A binder for this site on the SiaC family regulatory phosphoprotein domain-containing protein from Cytophagales has to cover a chemically mixed surface. The site is mostly β-strand, with aliphatic and aromatic side chains lying among charged groups and loop residues. Burying the nonpolar parts is favorable, but any polar group that loses its water needs a new partner.

The target sequence is: MDELTCQDCNIQYAGQYEVVLIKGDLESPGCITRLKEVMVSISEHLKAQCTLRVYFALENSNKKIKHNVINFLEQLESVRSHKKSIRIFWLYPIGNNKVEHLGYFLQTSFSMTFAILPSY

The starting design, a helical minibinder of 70 residues, is: SKEKRKEKAEKIYKILEKVFDEMIDKQLKSSKLSKEEKKEKKKKKKKEFKEYFKEAIEEDLEEQEEEEEQ

A model of the two together, with the target as the first chain:
Amino acid sequence: MDELTCQDCNIQYAGQYEVVLIKGDLESPGCITRLKEVMVSISEHLKAQCTLRVYFALENSNKKIKHNVINFLEQLESVRSHKKSIRIFWLYPIGNNKVEHLGYFLQTSFSMTFAILPSY
Amino acid sequence: SKEKRKEKAEKIYKILEKVFDEMIDKQLKSSKLSKEEKKEKKKKKKKEFKEYFKEAIEEDLEEQEEEEEQ
């Protein structure tokens, strides 16, 4: 499992299971760099595989985090072809309405399938 | 097959398990519960979350297989 970690976030690519995990706080500059690095892995993954599941487990949501997530999802859509299935699992802490509502907003804004699930 | 989906779902869950442990710990850290109460609540949350999430992964895998058959 390839792990891309900085102080505020942890981004993991597990190609053998067709999973990307993005957790923590996507605000710091290091997290932006890691998102770009994982996108390279995703692009290579999709050349060989038909499916990818991307799990988001964010702790907070603000304007900068929203911007970074939107940029990442736009890049994800740009590398997805018709035959490739990318599914988004959006995990939000129960009681965190900002993270929950961001998930629903993104679901309406992008063509990928979202599973929006409460987390404890 | 159903057995294959369950096996894959278990492997995917194992990747995520550490994350879920950390999320539960953070949620309980701010509570006013005793050590024993936190331990019991974490155990209950992990069991419920594991069952819930594995079912969600299995359903996603089944949906994908149906799409590939088209």

All structures and outcomes described here are model predictions, and none has been tested by experiment. Each design is made from the best one so far, called the baseline, and is compared with it.

The first design combines Ile15→Val in helix 1 with Tyr52→Arg in helix 2. For binding to the target, the pair is predicted to be highly beneficial. Tyr52 rests on the target's Leu117, whereas Arg52 lies against the target's Pro118 and hydrogen bonds to the backbone of Pro118 and Ser119. A long side chain tipped with hydrogen bond donors is well suited to exposed backbone carbonyls. The smaller Val15 stays on the target's Tyr17 but, in this model, leaves its Met1.

Elsewhere, binder Met23 and Ile57 meet target Ala57 and Phe89, respectively, while binder Ile12, Lys45 and Phe53 lose some packing. The arginine is a plausible source of the gain, but this design cannot separate the substitutions. Both are carried forward.

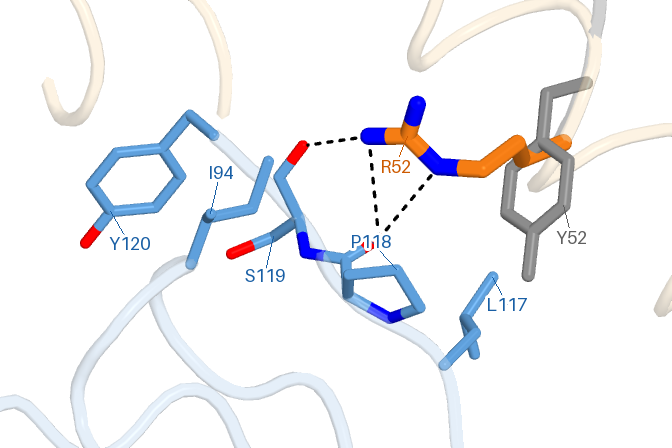
Tyr52→Arg, with the old side chain in gray, the new one in orange, and target residues Ile94, Leu117, Pro118, Ser119 and Tyr120 in blue. Each close-up shows one of several predicted models, with close polar atoms joined by dashes; the text counts only contacts that most of the models share.

The next design makes Ile57→Thr in helix 2, and this form of the binder is predicted to grip the target more tightly. Isoleucine sits against the target's Phe89, and threonine exchanges that contact for a hydrogen bond to the target's Tyr55. Packing also appears between binder Ile12 and target Tyr55, binder Phe20 and target Leu21, and binder Phe49 and target Leu91. Threonine keeps a branched shape while offering the tyrosine a polar partner, which may help both helices settle onto the strands. Thr57 joins the baseline.

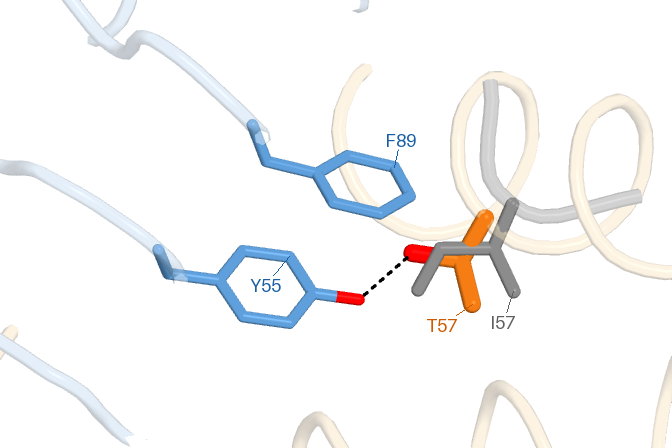
Ile57→Thr beside the target's Tyr55 and Phe89.

After Val19→Ala in the binder's helix 1, predicted binding is far better than that of the baseline. Valine touches the target's Gln12, Leu21 and Lys23. Alanine keeps only Lys23, but now also forms a backbone hydrogen bond with it. The likely explanation is that a methyl group lets the helix approach more closely, and alanine also favors a helical backbone more than valine does. Touching more of the target is not always an advantage. Ala19 is kept.

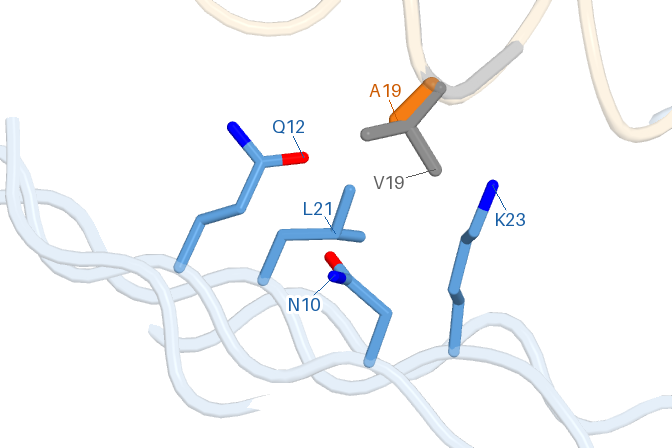
The binder's Val19→Ala with target residues Asn10, Gln12, Leu21 and Lys23.

For binding to the target, Phe49→Leu in helix 2 is predicted to be strongly detrimental. The phenyl ring spans the target's Leu91, Ser119 and Tyr120, while leucine reaches only Ser119. Binder Arg52 also loses its hydrogen bonds to the target backbone, and binder Phe20 leaves target Leu21, although binder Ala56 picks up target Phe89. The broad, flat ring seems to hold the end of the target chain where Arg52 can engage it. The baseline keeps Phe49.

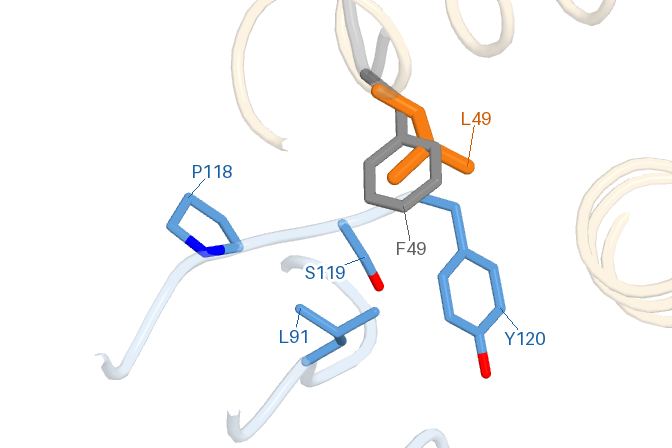
Phe49→Leu among the target's Leu91, Pro118, Ser119 and Tyr120.

Another design pairs Gln27→Arg in helix 1 with Glu62→Lys in helix 2. This form is expected to grip the target about as tightly as the baseline. Like glutamine, Arg27 lies against the target's Tyr120 and hydrogen bonds to its backbone. Binder position 62 has no lasting contact with the target under either charge. Binder Phe20 gains contact with Tyr120, while binder Glu63 loses its salt bridge to target Arg87 and binder Gln64 its packing against target Thr51. These shifts may be minor or may cancel. Neither substitution is kept.

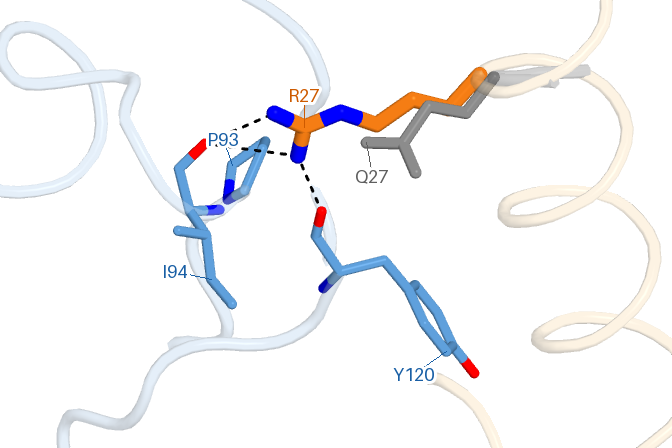
Gln27→Arg, from the paired design, near the target's Pro93, Ile94 and Tyr120.

With Gln27→Arg alone, computed binding is on par with that of the baseline. Arginine again reproduces glutamine's packing and backbone hydrogen bond at the target's Tyr120, and the only loss is the packing of binder Gln64 against target Thr51. Either long hydrogen bond donor appears to serve, with no evident reward for the added charge. Gln27 stays.

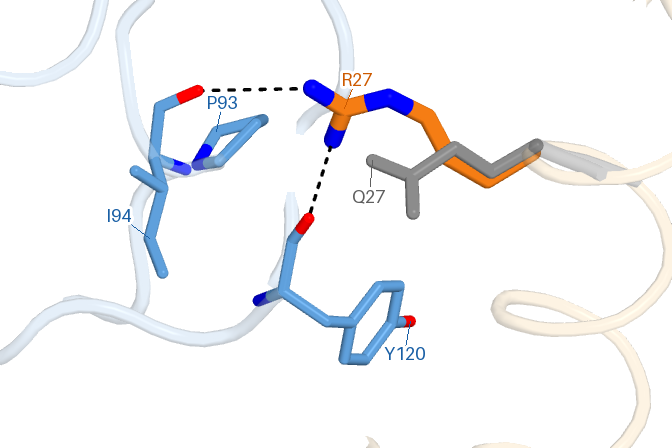
Gln27→Arg as a single substitution, with target residues Pro93, Ile94 and Tyr120.

For binding to the target, Lys8→Arg in helix 1 is predicted to be neutral. Both side chains form a salt bridge with the target's Glu18, and both sit near the positive charge of its Arg53. Exchanging one cation for another presumably leaves attraction and repulsion in the same balance. Binder Gln64 again loses its packing against target Thr51 at no apparent cost. The baseline retains Lys8.

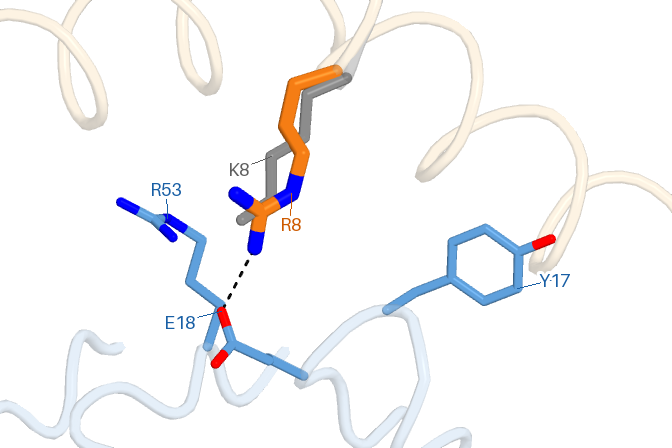
Lys8→Arg alongside the target's Tyr17, Glu18 and Arg53.

The Leu16→Ala form of the binder is predicted to grip the target much less tightly. From the middle of helix 1, leucine covers the target's Leu21 and Tyr55, whereas alanine only grazes Leu21. The backbone hydrogen bond between binder Ala19 and target Lys23 disappears too. New contacts from binder Phe20 to target Ala57 and from binder Phe53 to target Leu91 do not compensate, probably because a nonpolar patch on the strands is left poorly filled. Leu16 remains.

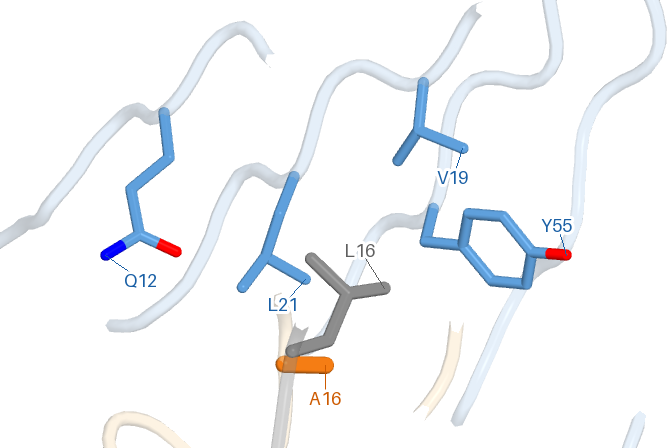
Leu16→Ala facing target residues Gln12, Val19, Leu21 and Tyr55.

After Leu16→Phe together with Gln64→His, near the end of helix 2, modelled binding is far worse than that of the baseline. Phe16 keeps the target's Leu21 and Tyr55 and spreads onto its Gln12, Val19 and Val20, but binder Ala19 no longer packs against target Lys23. His64 holds on to the target's Thr51 while giving up glutamine's hydrogen bond to target Arg53 and its contact with target Arg87. The phenyl ring may prop helix 1 away, and histidine may be a poorer polar link, but the loss cannot be assigned to either alone. Both are discarded.

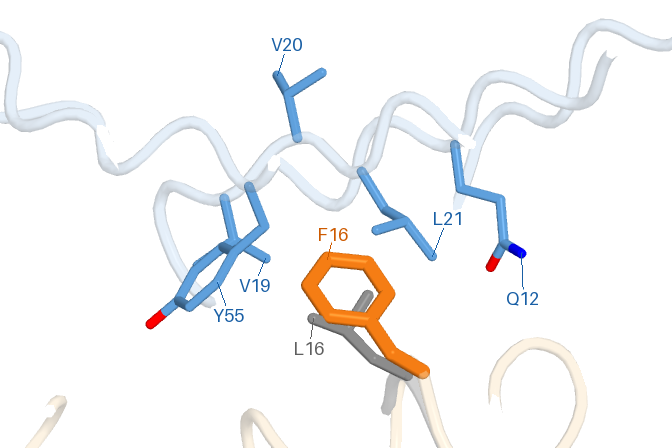
Leu16→Phe with the target's Gln12, Val19, Val20, Leu21 and Tyr55.

For binding to the target, Ala19→Phe in helix 1 is predicted to be detrimental. The ring reaches the target's Met1, Asn10, Gln12 and Leu21 as well as Lys23, but alanine's backbone hydrogen bond with Lys23 is gone. As with valine at this position, wider side-chain contact seems to be worth less than a close approach of the helix. Ala19 stays in the baseline.

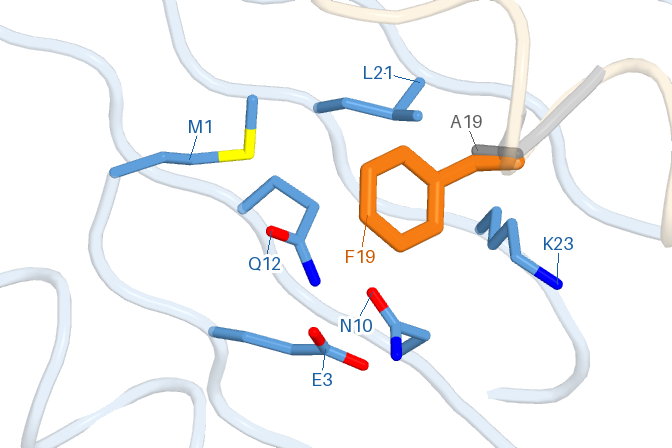
Ala19→Phe amid target residues Met1, Asn10, Gln12, Leu21 and Lys23.

The Ile24→Trp form, also altered in helix 1, is expected to hold the target much less tightly. Both side chains lie against the target's Tyr120, so the larger ring finds no new partner, and binder Arg52 loses its hydrogen bond to the backbone of target Ser119. The bulky indole may disturb the end of the target chain, though the contacts do not fully explain so large a drop. Ile24 is retained.

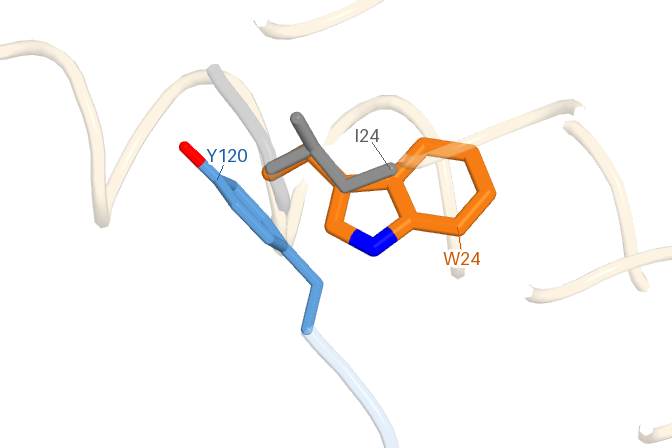
Ile24→Trp next to the target's Tyr120.

With Phe53→Asn and Leu61→Lys, both in helix 2, predicted binding is far worse than that of the baseline. In the baseline, binder Phe53 rests on target Tyr55 and binder Leu61 on target Arg53. The variant cannot be placed on the target reliably, so its contacts are unknown. On chemical grounds, asparagine removes an aromatic surface and lysine brings a positive charge toward an arginine. Either or both could be responsible, and neither is carried forward.

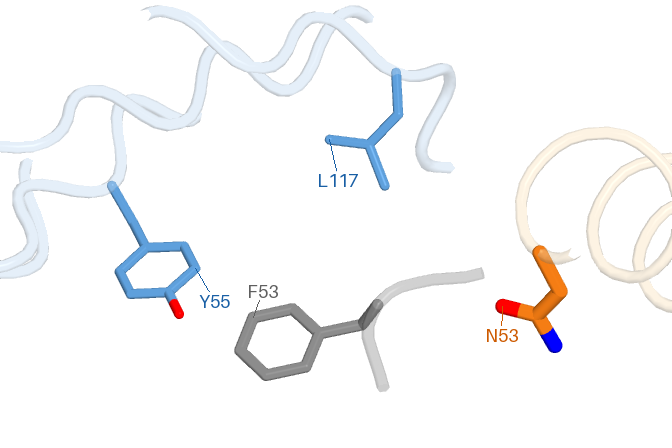
Phe53→Asn, with the variant laid onto the earlier design's pose, near the target's Tyr55 and Leu117.

For binding to the target, Arg52→Met in helix 2 is computed to be strongly detrimental. Methionine touches the target's Leu117 and Ser119, but its side chain cannot donate the hydrogen bonds that arginine makes to the backbone of Pro118 and Ser119. Packing is also lost between binder Ala19 and target Lys23, and between binder Ile24 and target Tyr120. Since methionine is also long and flexible, this single substitution points to the guanidinium group as the part that matters. Arg52 stays.

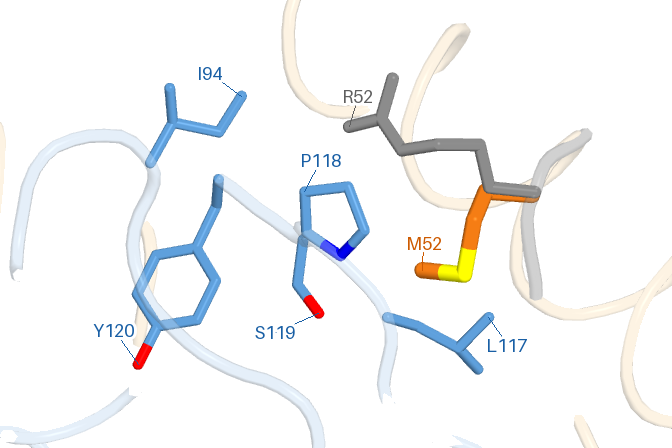
Arg52→Met beside target Ile94 and the stretch from Leu117 to Tyr120.

The Leu61→His form of the binder is predicted to grip the target less tightly. At this helix 2 position, histidine replaces leucine's packing against the target's Arg53 with a hydrogen bond to it. Binder Ile12 and Thr57 also come into contact with that arginine, and binder Ala56 with target Phe89. However, binder Gln64 loses its hydrogen bonds to target Thr51 and Arg53, along with its packing on Thr51. The new hydrogen bond appears to displace a more useful arrangement one helical turn away. The baseline keeps Leu61.

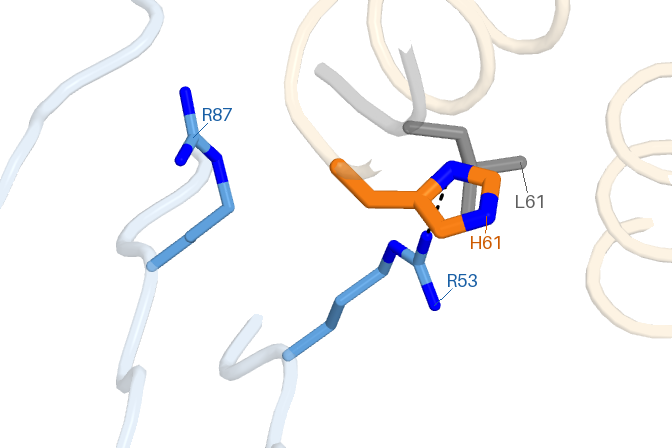
Leu61→His with the target's Arg53 and Arg87.

After Lys26→Gln in helix 1 and Arg52→Val in helix 2, expected binding is far worse than that of the baseline. Lys26 forms a salt bridge with the target's Glu59, which the uncharged glutamine only brushes. Val52 sits on the target's Leu117 and makes no hydrogen bonds to the backbone beyond it. Target Lys23 also loses its hydrogen bond with binder Ala19 and its contact with binder Met23, and binder Ile24 leaves target Tyr120. The methionine design suggests that removing Arg52 could suffice for the drop, so the value of the Lys26 salt bridge remains open. Neither substitution is adopted.

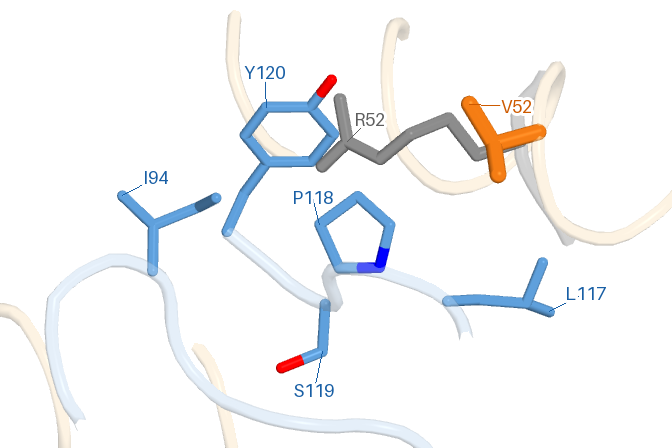
Arg52→Val near the target's Ile94, Leu117, Pro118, Ser119 and Tyr120.

For binding to the target, Phe49→Tyr in helix 2 is predicted to be strongly detrimental. Tyrosine adds only a hydroxyl, yet it loses the target's Leu91 and Tyr120 and keeps just Ser119, as leucine does. Binder Ile24 also parts from Tyr120. There may be neither room nor a polar partner for the hydroxyl, which would force the ring out of position. Taken with the leucine design, this suggests a need for the particular shape and nonpolar tip of phenylalanine, which remains in the baseline.

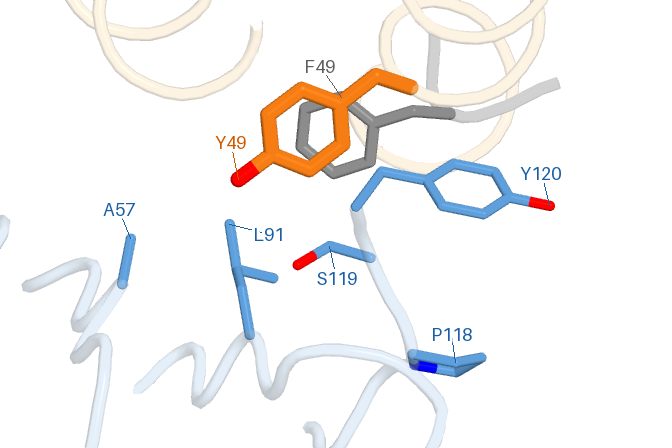
Phe49→Tyr among target residues Ala57, Leu91, Pro118, Ser119 and Tyr120.

The Glu63→Ile form, changed late in helix 2, is predicted to grip the target about as tightly as the baseline. Glutamate forms a salt bridge with the target's Arg87, and isoleucine makes only glancing contact with it. The bridge is probably dispensable because binder Asp60 and Glu67 also pair with that arginine. With nothing gained, Glu63 stays.

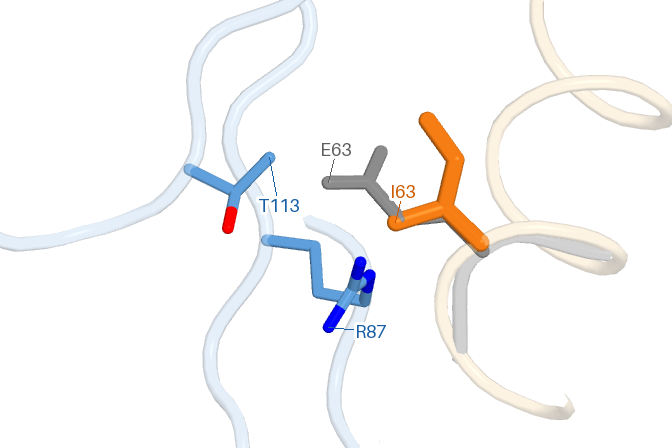
Glu63→Ile by the target's Arg87 and Thr113.

After Gln64→Lys at the neighboring position, modelled binding is worse than that of the baseline. Glutamine hydrogen bonds to the target's Thr51 and Arg53 and rests against its Thr51 and Arg87. Lysine touches target Thr51 and Ser85 without those hydrogen bonds. An amide can both donate and accept, whereas lysine only donates and brings a positive charge toward the target's arginines, which likely accounts for the loss. Gln64 is retained.

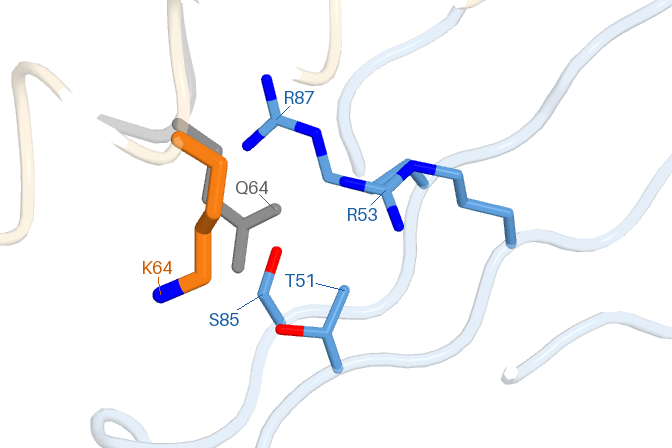
Gln64→Lys with target residues Thr51, Arg53, Ser85 and Arg87.

For binding to the target, Ala19→Leu in helix 1 is predicted to be strongly detrimental. Leucine contacts the target's Asn10, Gln12, Leu21 and Lys23, but like valine and phenylalanine it lacks alanine's backbone hydrogen bond with Lys23. This again suggests that larger side chains hold the helix away. Size alone does not set the penalty, however, and the contacts do not show why leucine fares worse than phenylalanine. Ala19 stays.

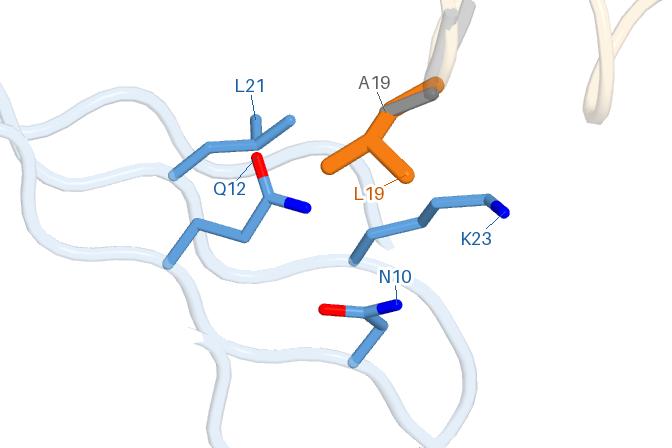
Ala19→Leu facing the target's Asn10, Gln12, Leu21 and Lys23.

The best design overall carries Ile15→Val, Val19→Ala, Tyr52→Arg and Ile57→Thr. It is predicted to bind far better than the starting design, and its interface is modelled with confidence.

Its sequence is: SKEKRKEKAEKIYKVLEKAFDEMIDKQLKSSKLSKEEKKEKKKKKKKEFKERFKEATEEDLEEQEEEEEQ

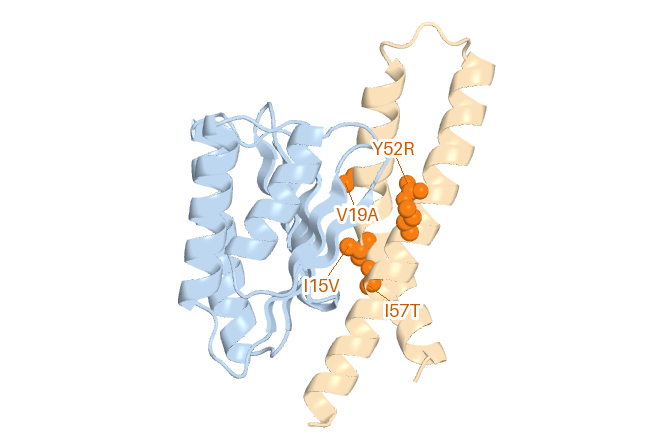
The whole final complex, with the target in pale blue, the binder in pale orange and the side chains that differ from the start as orange spheres.

On helix 1, the predictions favor a closely matched fit over added bulk. Binder position 16 does best with leucine covering the target's Leu21 and Tyr55, and position 19 with alanine, small enough to allow the backbone hydrogen bond with target Lys23. At the end of the target chain, they favor binder Arg52 as a donor to the backbone of Pro118 and Ser119, binder Phe49 against Leu91 and Tyr120, and isoleucine over tryptophan at binder position 24.

Farther along helix 2, the predictions favor a small hydrogen bonding Thr57 for target Tyr55, a nonpolar Leu61 against target Arg53, and the amide of Gln64 linking target Thr51 and Arg53. Binder positions 8, 27, 62 and 63 tolerate the substitutions tried. The changes they disfavor in the binder are cutting back Leu16, enlarging Ala19 or Ile24, reshaping Phe49, removing the guanidinium of Arg52, and disrupting the hydrogen bonds of Gln64, whether directly or through a competing neighbor.